# Reading a minibinder's interface with a putative cytochrome c

The starting design was a 65-residue minibinder that rested one helix and one strand against a putative cytochrome c protein from Alphaproteobacteria. Every structure and outcome here was computed, and none was confirmed by experiment.

Target sequence: MNRTMKVAVAAALLLGLTAGAEAQSTKPKDARVKRGEYLATIMDCGGCHTPGVFFGKPDASRPFAGSEVGFQIPGLGVFFPPNLTPDKATGLGSWSEKEIIAAIRTGTRPDGRVLAPVMPYKHYGALTDADASALAAYLKSLPPVSNQVPAMTGPSEKPSGPYLTVAMP

Starting binder: MKVKFHNPDVKRLEAITVRVADMFGLQLGETLKIIAHFDDGKVYRITVTHKLEDGEEVYDIWVKN

In silico complex, binder last:
Amino acid sequence: MNRTMKVAVAAALLLGLTAGAEAQSTKPKDARVKRGEYLATIMDCGGCHTPGVFFGKPDASRPFAGSEVGFQIPGLGVFFPPNLTPDKATGLGSWSEKEIIAAIRTGTRPDGRVLAPVMPYKHYGALTDADASALAAYLKSLPPVSNQVPAMTGPSEKPSGPYLTVAMP
Amino acid sequence: MKVKFHNPDVKRLEAITVRVADMFGLQLGETLKIIAHFDDGKVYRITVTHKLEDGEEVYDIWVKN
């Protein structure tokens, strides 16, 4: 008579312990991508990496596809904001998530070249691993857009497009 | 941020100037000089000052050809 009650009580306690823990698994790729979209928005990635943005006419059909205006760093050359979309030929499509994270957080490209400091990797180095992963996931989720930005030039080369130099007052 | 752009004939330079000032974190009381080289050979010398006017923060922008 009472043995059935004792077994039922023991099973309920075990189920209570297992049900109280982290029941919510991380949503699939969509949750990480949504976090990355928020980060890209507040970090203003599209505000430099979108065609036409520096002329006040951002191309809404090609967000994140790179920019045609270069930044001259005296003694180093002229650097153009690259295409961040996952296009393999013209964007980041051949980069791993780890390579994208390294570029954003440390400025180090897969080929070992360090990004120009106008890309503020020193500030982005403060990203947590989870947020850096989320941002990279968002960039890889973008529609691929074929857009070749002008090549980086050396200090003695003429760039093929418009460029800026920032000078001390 | 309020923007005063004093050269309406080159208004297209306003957006790029504001973005550069923001990128370099131009602080109140500071001035930034930008030299813009266009692919047609034109060069613009832009001066941006971050200042207060009537209690509002302003980017005050002048352009020389």

On the binder's first helix, I16 lay against target F54 and L164, while R19 formed a salt bridge with target D44. Binder V20, M23 and F24 covered a hydrophobic patch made of target C48, F71, V118 and V166. The binder's second strand ran alongside a target strand, with backbone hydrogen bonds from K33, I35 and H37 to target A167, T165 and Y163, respectively.

## 1. R19K and I35T

The first mutant combined R19K in the helix with I35T in the strand, and predicted binding improved over the start. Lysine kept the salt bridge to target D44 and the hydrogen bond to the G47 backbone, but no longer touched V53. Threonine preserved the backbone bond to target T165, and binder M23 gained contact with target F54. Neither substitution could be credited alone, and both went into the current lead.

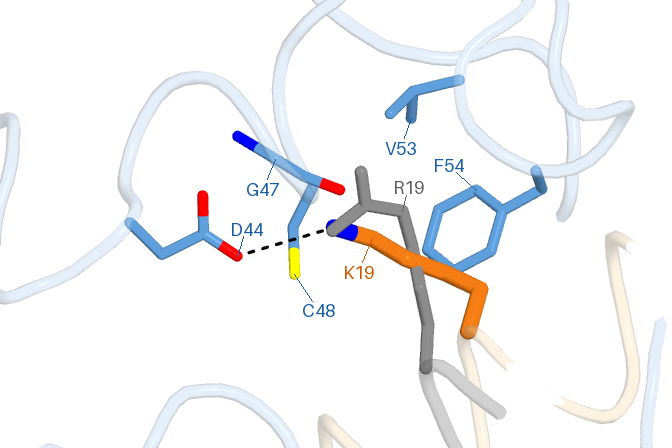
R19K beside target D44, G47, C48, V53 and F54, with the old side chain gray, the new one orange and target residues blue. In every panel, a dashed line is a polar contact in that particular model; the discussion ignores those that don't recur across predictions.

## 2. T35Q and H37F

With T35Q and H37F together in the strand, the modelled interaction got much weaker. In the current lead, these positions paired with target T165 and Y163. The mutant could not be placed reliably on the target, so we had no new contacts to inspect and no way to divide the blame.

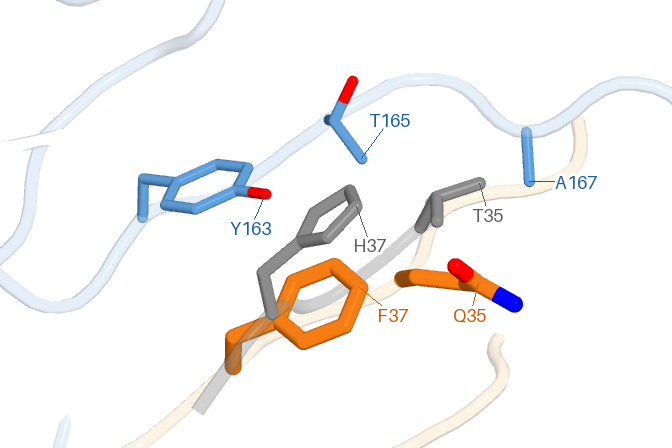
T35Q and H37F with target Y163, T165 and A167.

## 3. K33I

The strand substitution K33I was expected to enhance affinity. Like lysine, isoleucine made a backbone bond to target A167 and lay against P169; farther along, binder D39 now touched target G161. A branched, nonpolar side chain may have suited both the strand conformation and the neighboring proline ring. K33I was carried forward.

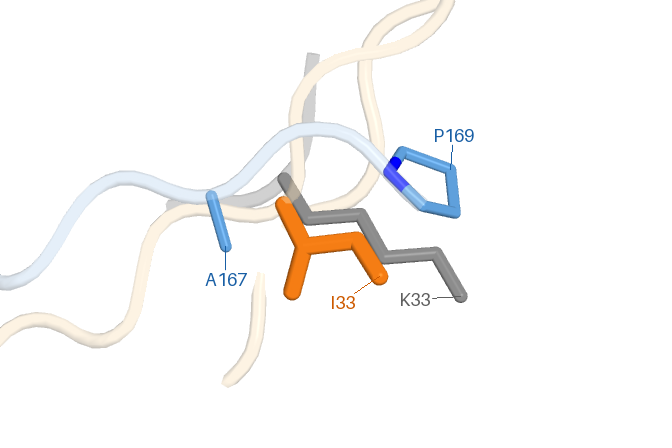
K33I next to target A167 and P169.

## 4. V20R and T31W

Predicted affinity decreased sharply with V20R in the helix and T31W in the strand. Valine had rested on target V166 and threonine on P169, but the mutant had no trustworthy docked arrangement. A charge in the hydrophobic patch or a bulky ring beside the proline could each have caused trouble. Neither was kept.

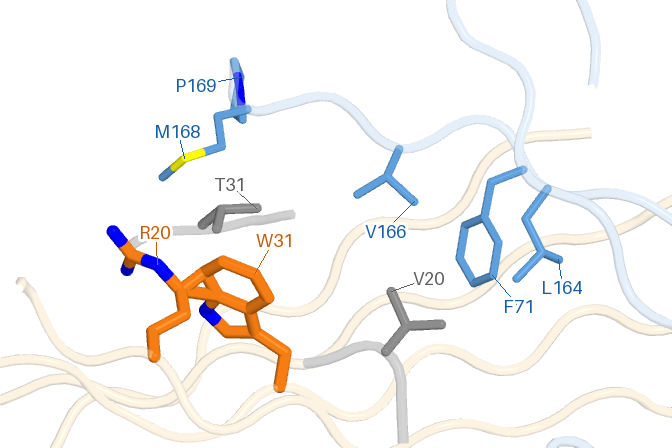
V20R and T31W, overlaid on the earlier design's pose, with target F71, L164, V166, M168 and P169.

## 5. L32P

L32P, in the binder's strand, was predicted to be severely damaging. Leucine had touched target V166 and M168, whereas proline reached only M168. Binder T31 and I33 also lost target P169, and binder I34 lost target L164. Proline constrains the backbone and lacks an amide hydrogen, so it probably distorted this whole stretch. Leucine stayed.

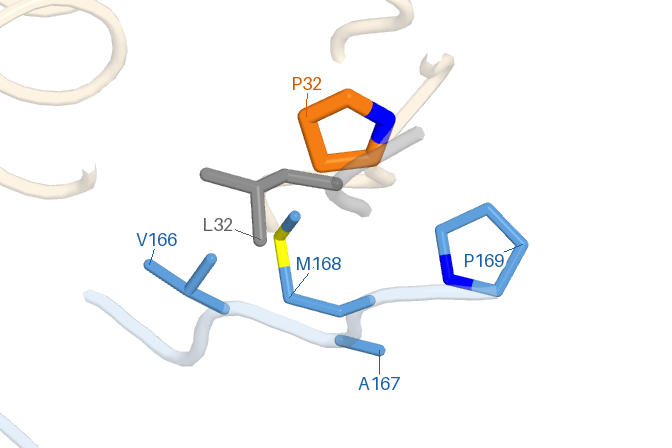
L32P alongside target V166, A167, M168 and P169.

## 6. A36I

Farther along the strand, A36I made the modelled interaction stronger and joined the current lead. Both alanine and isoleucine only grazed target Y163 and L164. Binder K19 picked up target V53, while binder V20 and I34 lost target V166 and L164, respectively. These contacts did not explain the gain, although isoleucine's preference for strands might have steadied the binder.

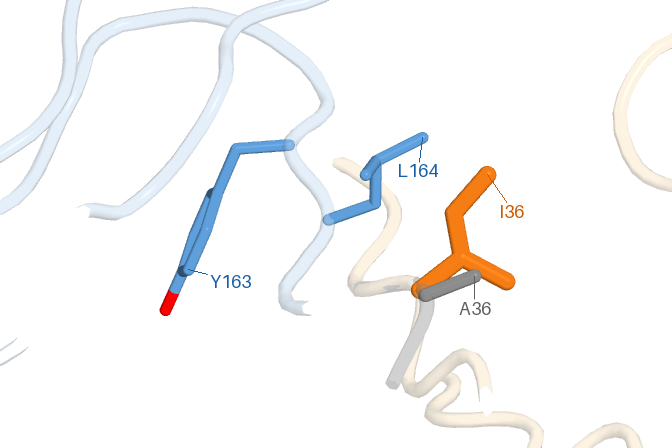
A36I near target Y163 and L164.

## 7. I33M and F38Y

Pairing the strand substitutions I33M and F38Y greatly reduced predicted binding. Isoleucine had contacted target A167 and P169, and phenylalanine had nestled against target F55 and P162. The mutant's placement was too uncertain to tell whether methionine's flexibility or tyrosine's added hydroxyl mattered, and both were left behind.

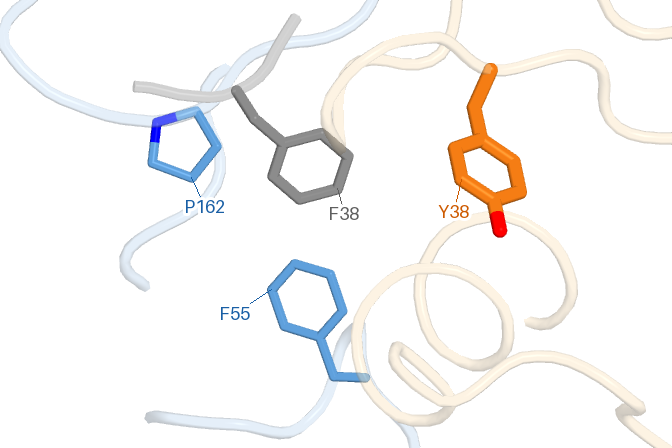
F38Y, superimposed on the earlier design's pose, with target F55 and P162.

## 8. H37V

H37V was expected to reduce affinity and was not retained. Valine preserved both the strand's backbone bond to target Y163 and the packing against it, so no lost contact accounted for the result. One plausible reading was that a flat histidine ring met the tyrosine better than a short, branched side chain did.

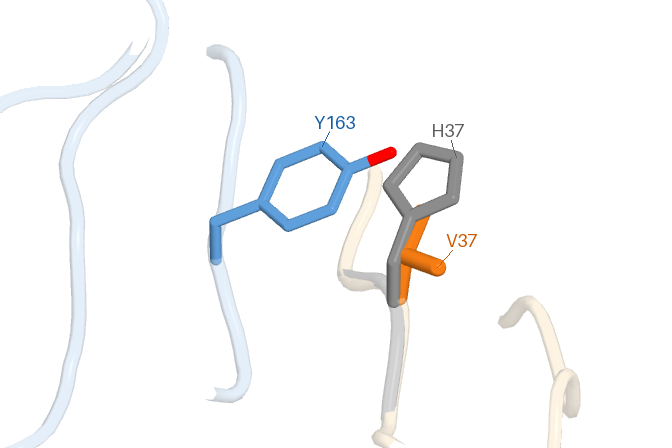
H37V beside target Y163.

## 9. I33N and I36A

The next mutant carried I33N and the reversal I36A, and its predicted affinity decreased steeply. Asparagine held the backbone bond to target A167 but lost P169, as might happen when a polar group faces a nonpolar ring. Alanine, like isoleucine, hardly reached target Y163 and L164.

Elsewhere, binder V20, F24 and I34 gained hydrophobic contacts, while binder A15 and K19 lost target F55 and V53, respectively. Undoing A36I probably contributed, so asparagine could not take all the blame. Both strand isoleucines remained in the current lead.

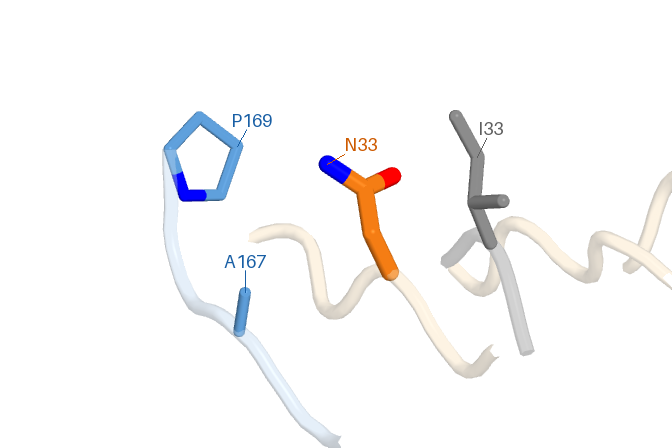
I33N with target A167 and P169.

## 10. D39N

In the loop after the binder's strand, D39N left predicted binding essentially unchanged. Aspartate and asparagine both sat against target G161, suggesting that the negative charge mattered little there. The current lead stayed as it was.

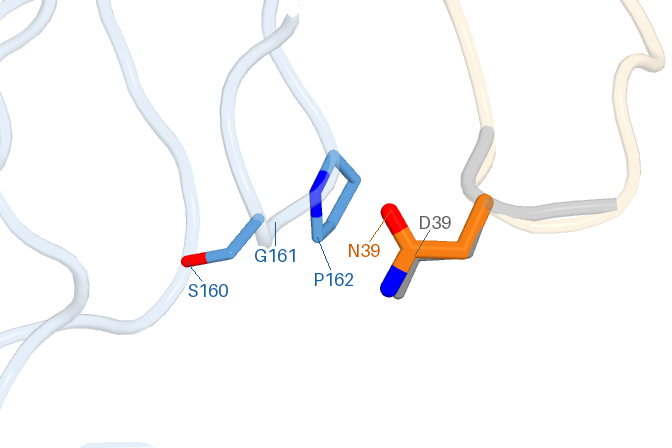
D39N near target S160, G161 and P162.

## 11. I34T

Back in the strand, the modelled interaction got weaker with I34T. Isoleucine had only skimmed target L164, T165 and V166, and threonine actually made closer contact with V166. Binder I16 gained target F55, while binder K19 lost its packing against target G47. The contacts gave no clear explanation, but a smaller, more polar residue may have supported this hydrophobic region less well. The substitution was dropped.

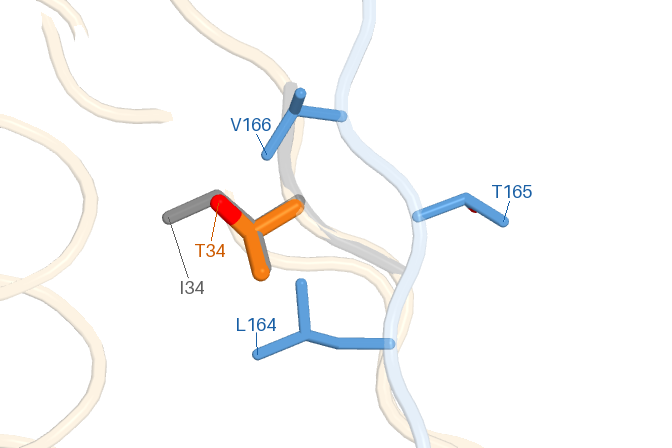
I34T alongside target L164, T165 and V166.

## 12. I34A

At the same position, I34A was predicted to be highly damaging. Alanine retained only a glancing contact with target T165; binder T31 lost target P169, although binder V20 regained target V166. The decline from isoleucine through threonine to alanine suggested that nonpolar bulk and branching mattered here, perhaps by supporting the strand. Isoleucine stayed.

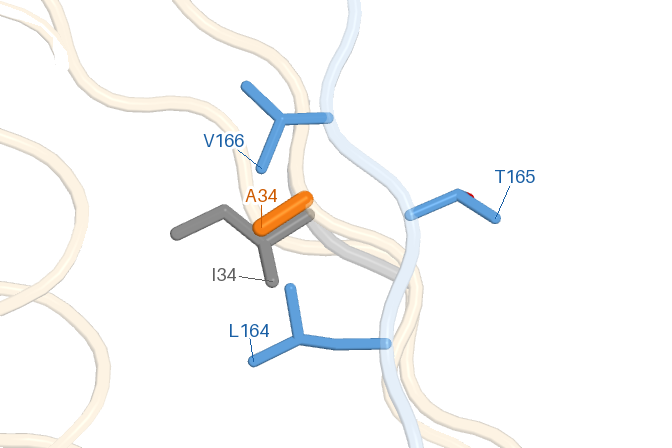
I34A with target L164, T165 and V166.

## 13. I16R

The helix substitution I16R was expected to reduce affinity drastically and was not kept. Isoleucine had made a backbone bond to target F54 and packed against F54 and L164. No dependable complex emerged with arginine, so we could only infer that a long, charged side chain fitted poorly among these nonpolar residues.

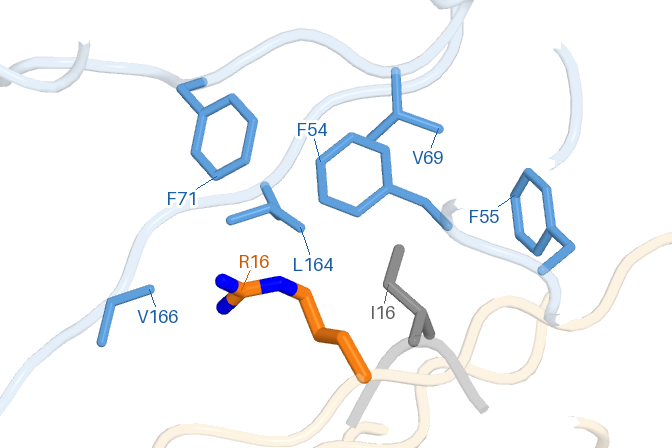
I16R, laid over the earlier design's pose, among target F54, F55, V69, F71, L164 and V166.

## 14. H37F

On its own, H37F was predicted to be tolerated, performing about as well as the current lead without replacing it. Phenylalanine kept histidine's backbone bond and packing with target Y163. Together with the valine result, that suggested a preference for a flat ring at this strand position. It also cast suspicion on T35Q in the second mutant, although the surrounding sequence had since changed and T35Q was never tested alone.

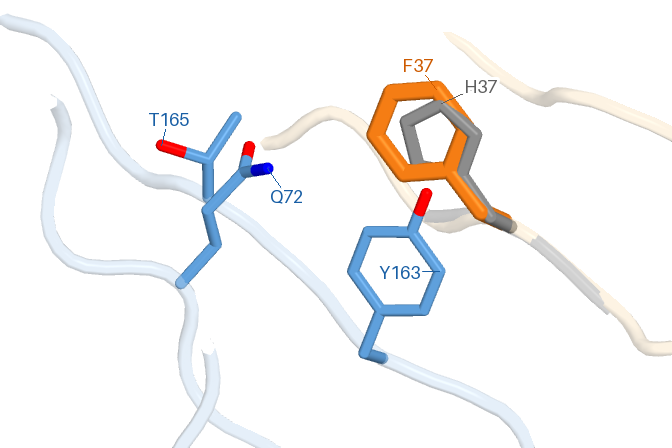
H37F near target Q72, Y163 and T165.

## 15. R12D and D39P

Predicted affinity increased when R12D in the helix accompanied D39P in the loop. Position 12 only brushed target F55 with either side chain. Proline kept aspartate's contact with target G161 and added P162, while binder K19 lost its packing against target G47. Proline may have stiffened the loop and supplied useful nonpolar surface, but its effect could not be separated from the charge reversal at position 12. Both entered the current lead.

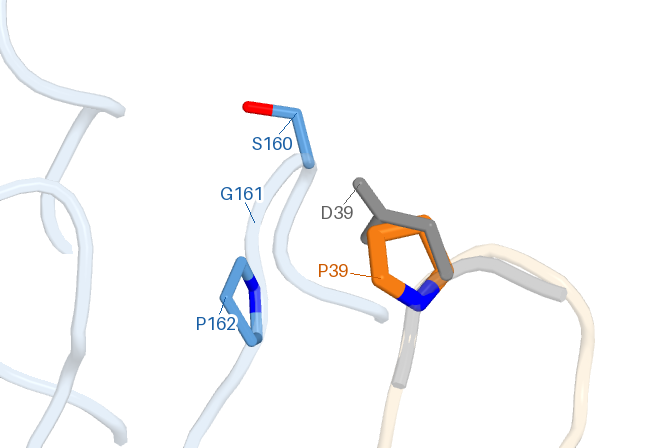
D39P beside target S160, G161 and P162.

## 16. I16L

With I16L in the helix, the modelled interaction held about steady. Leucine kept the backbone bond to target F54 and the packing against F54, F55 and L164, but lost V69. Binder I34 and I36 both gained contact with target L164. The site apparently accepted either shape of this hydrophobic side chain, and the current lead kept isoleucine.

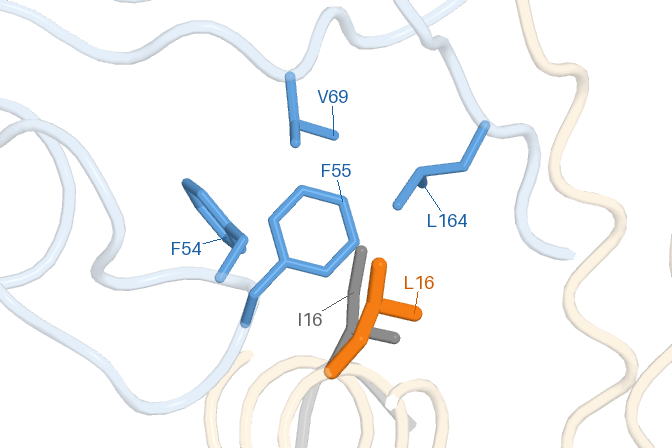
I16L among target F54, F55, V69 and L164.

## 17. F24W and H37V

Combining F24W in the helix with H37V in the strand reduced predicted binding. Tryptophan kept phenylalanine's contact with target V166 and also reached M168, which binder L32 no longer touched. Valine again preserved the contacts with target Y163. Because H37V had already been unfavorable alone, it could have explained the decline, leaving tryptophan's effect unresolved. Neither was adopted.

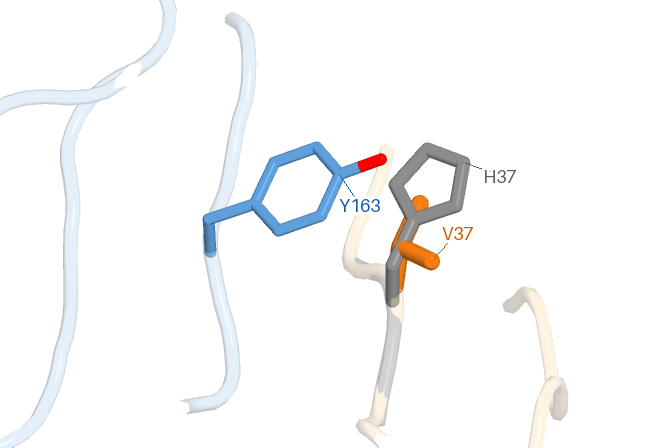
H37V next to target Y163.

## The resulting design and the target's preferences

The best design overall was mutant 15, which carried R12D, R19K, K33I, I35T, A36I and D39P. Its predicted binding was greatly improved over the start, and its interface was modelled with confidence.

Final binder: MKVKFHNPDVKDLEAITVKVADMFGLQLGETLIITIHFPDGKVYRITVTHKLEDGEEVYDIWVKN

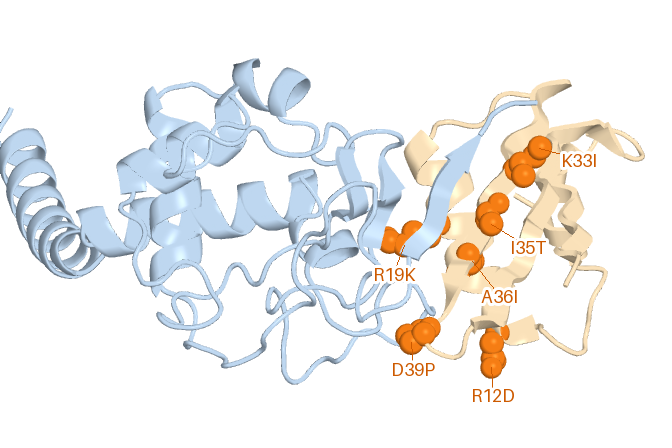
The whole final complex, with the target pale blue, the binder pale orange and side chains that differ from the start as orange spheres.

So what did this target want? On the binder's helix, the predictions favored a largely hydrophobic face: isoleucine or leucine at 16 against target F54, F55 and L164, supported by M23 against target C48, F54 and F71 and by F24 against target V166. Lysine at 19 bonded to the backbone of target G47, although the earlier salt bridge to D44 was absent from the final model.

On the binder's strand, they favored backbone pairing from positions 33, 35 and 37 to target A167, T165 and Y163. The preferred side chains were isoleucine at 33 beside target P169, a flat ring at 37 beside target Y163, and isoleucines at 34 and 36 despite their scant direct contact. Threonine at 35 and proline at 39 belonged to favorable pairs, with their individual contributions unknown.

The predictions argued against arginine at 16, proline at 32, threonine or alanine at 34, and valine at 37. T35Q, V20R, T31W, I33M, F38Y and I33N warranted caution too, though each appeared only in a pair. Overall, the models favored a nonpolar helix face beside a well-supported strand with its backbone pairing intact.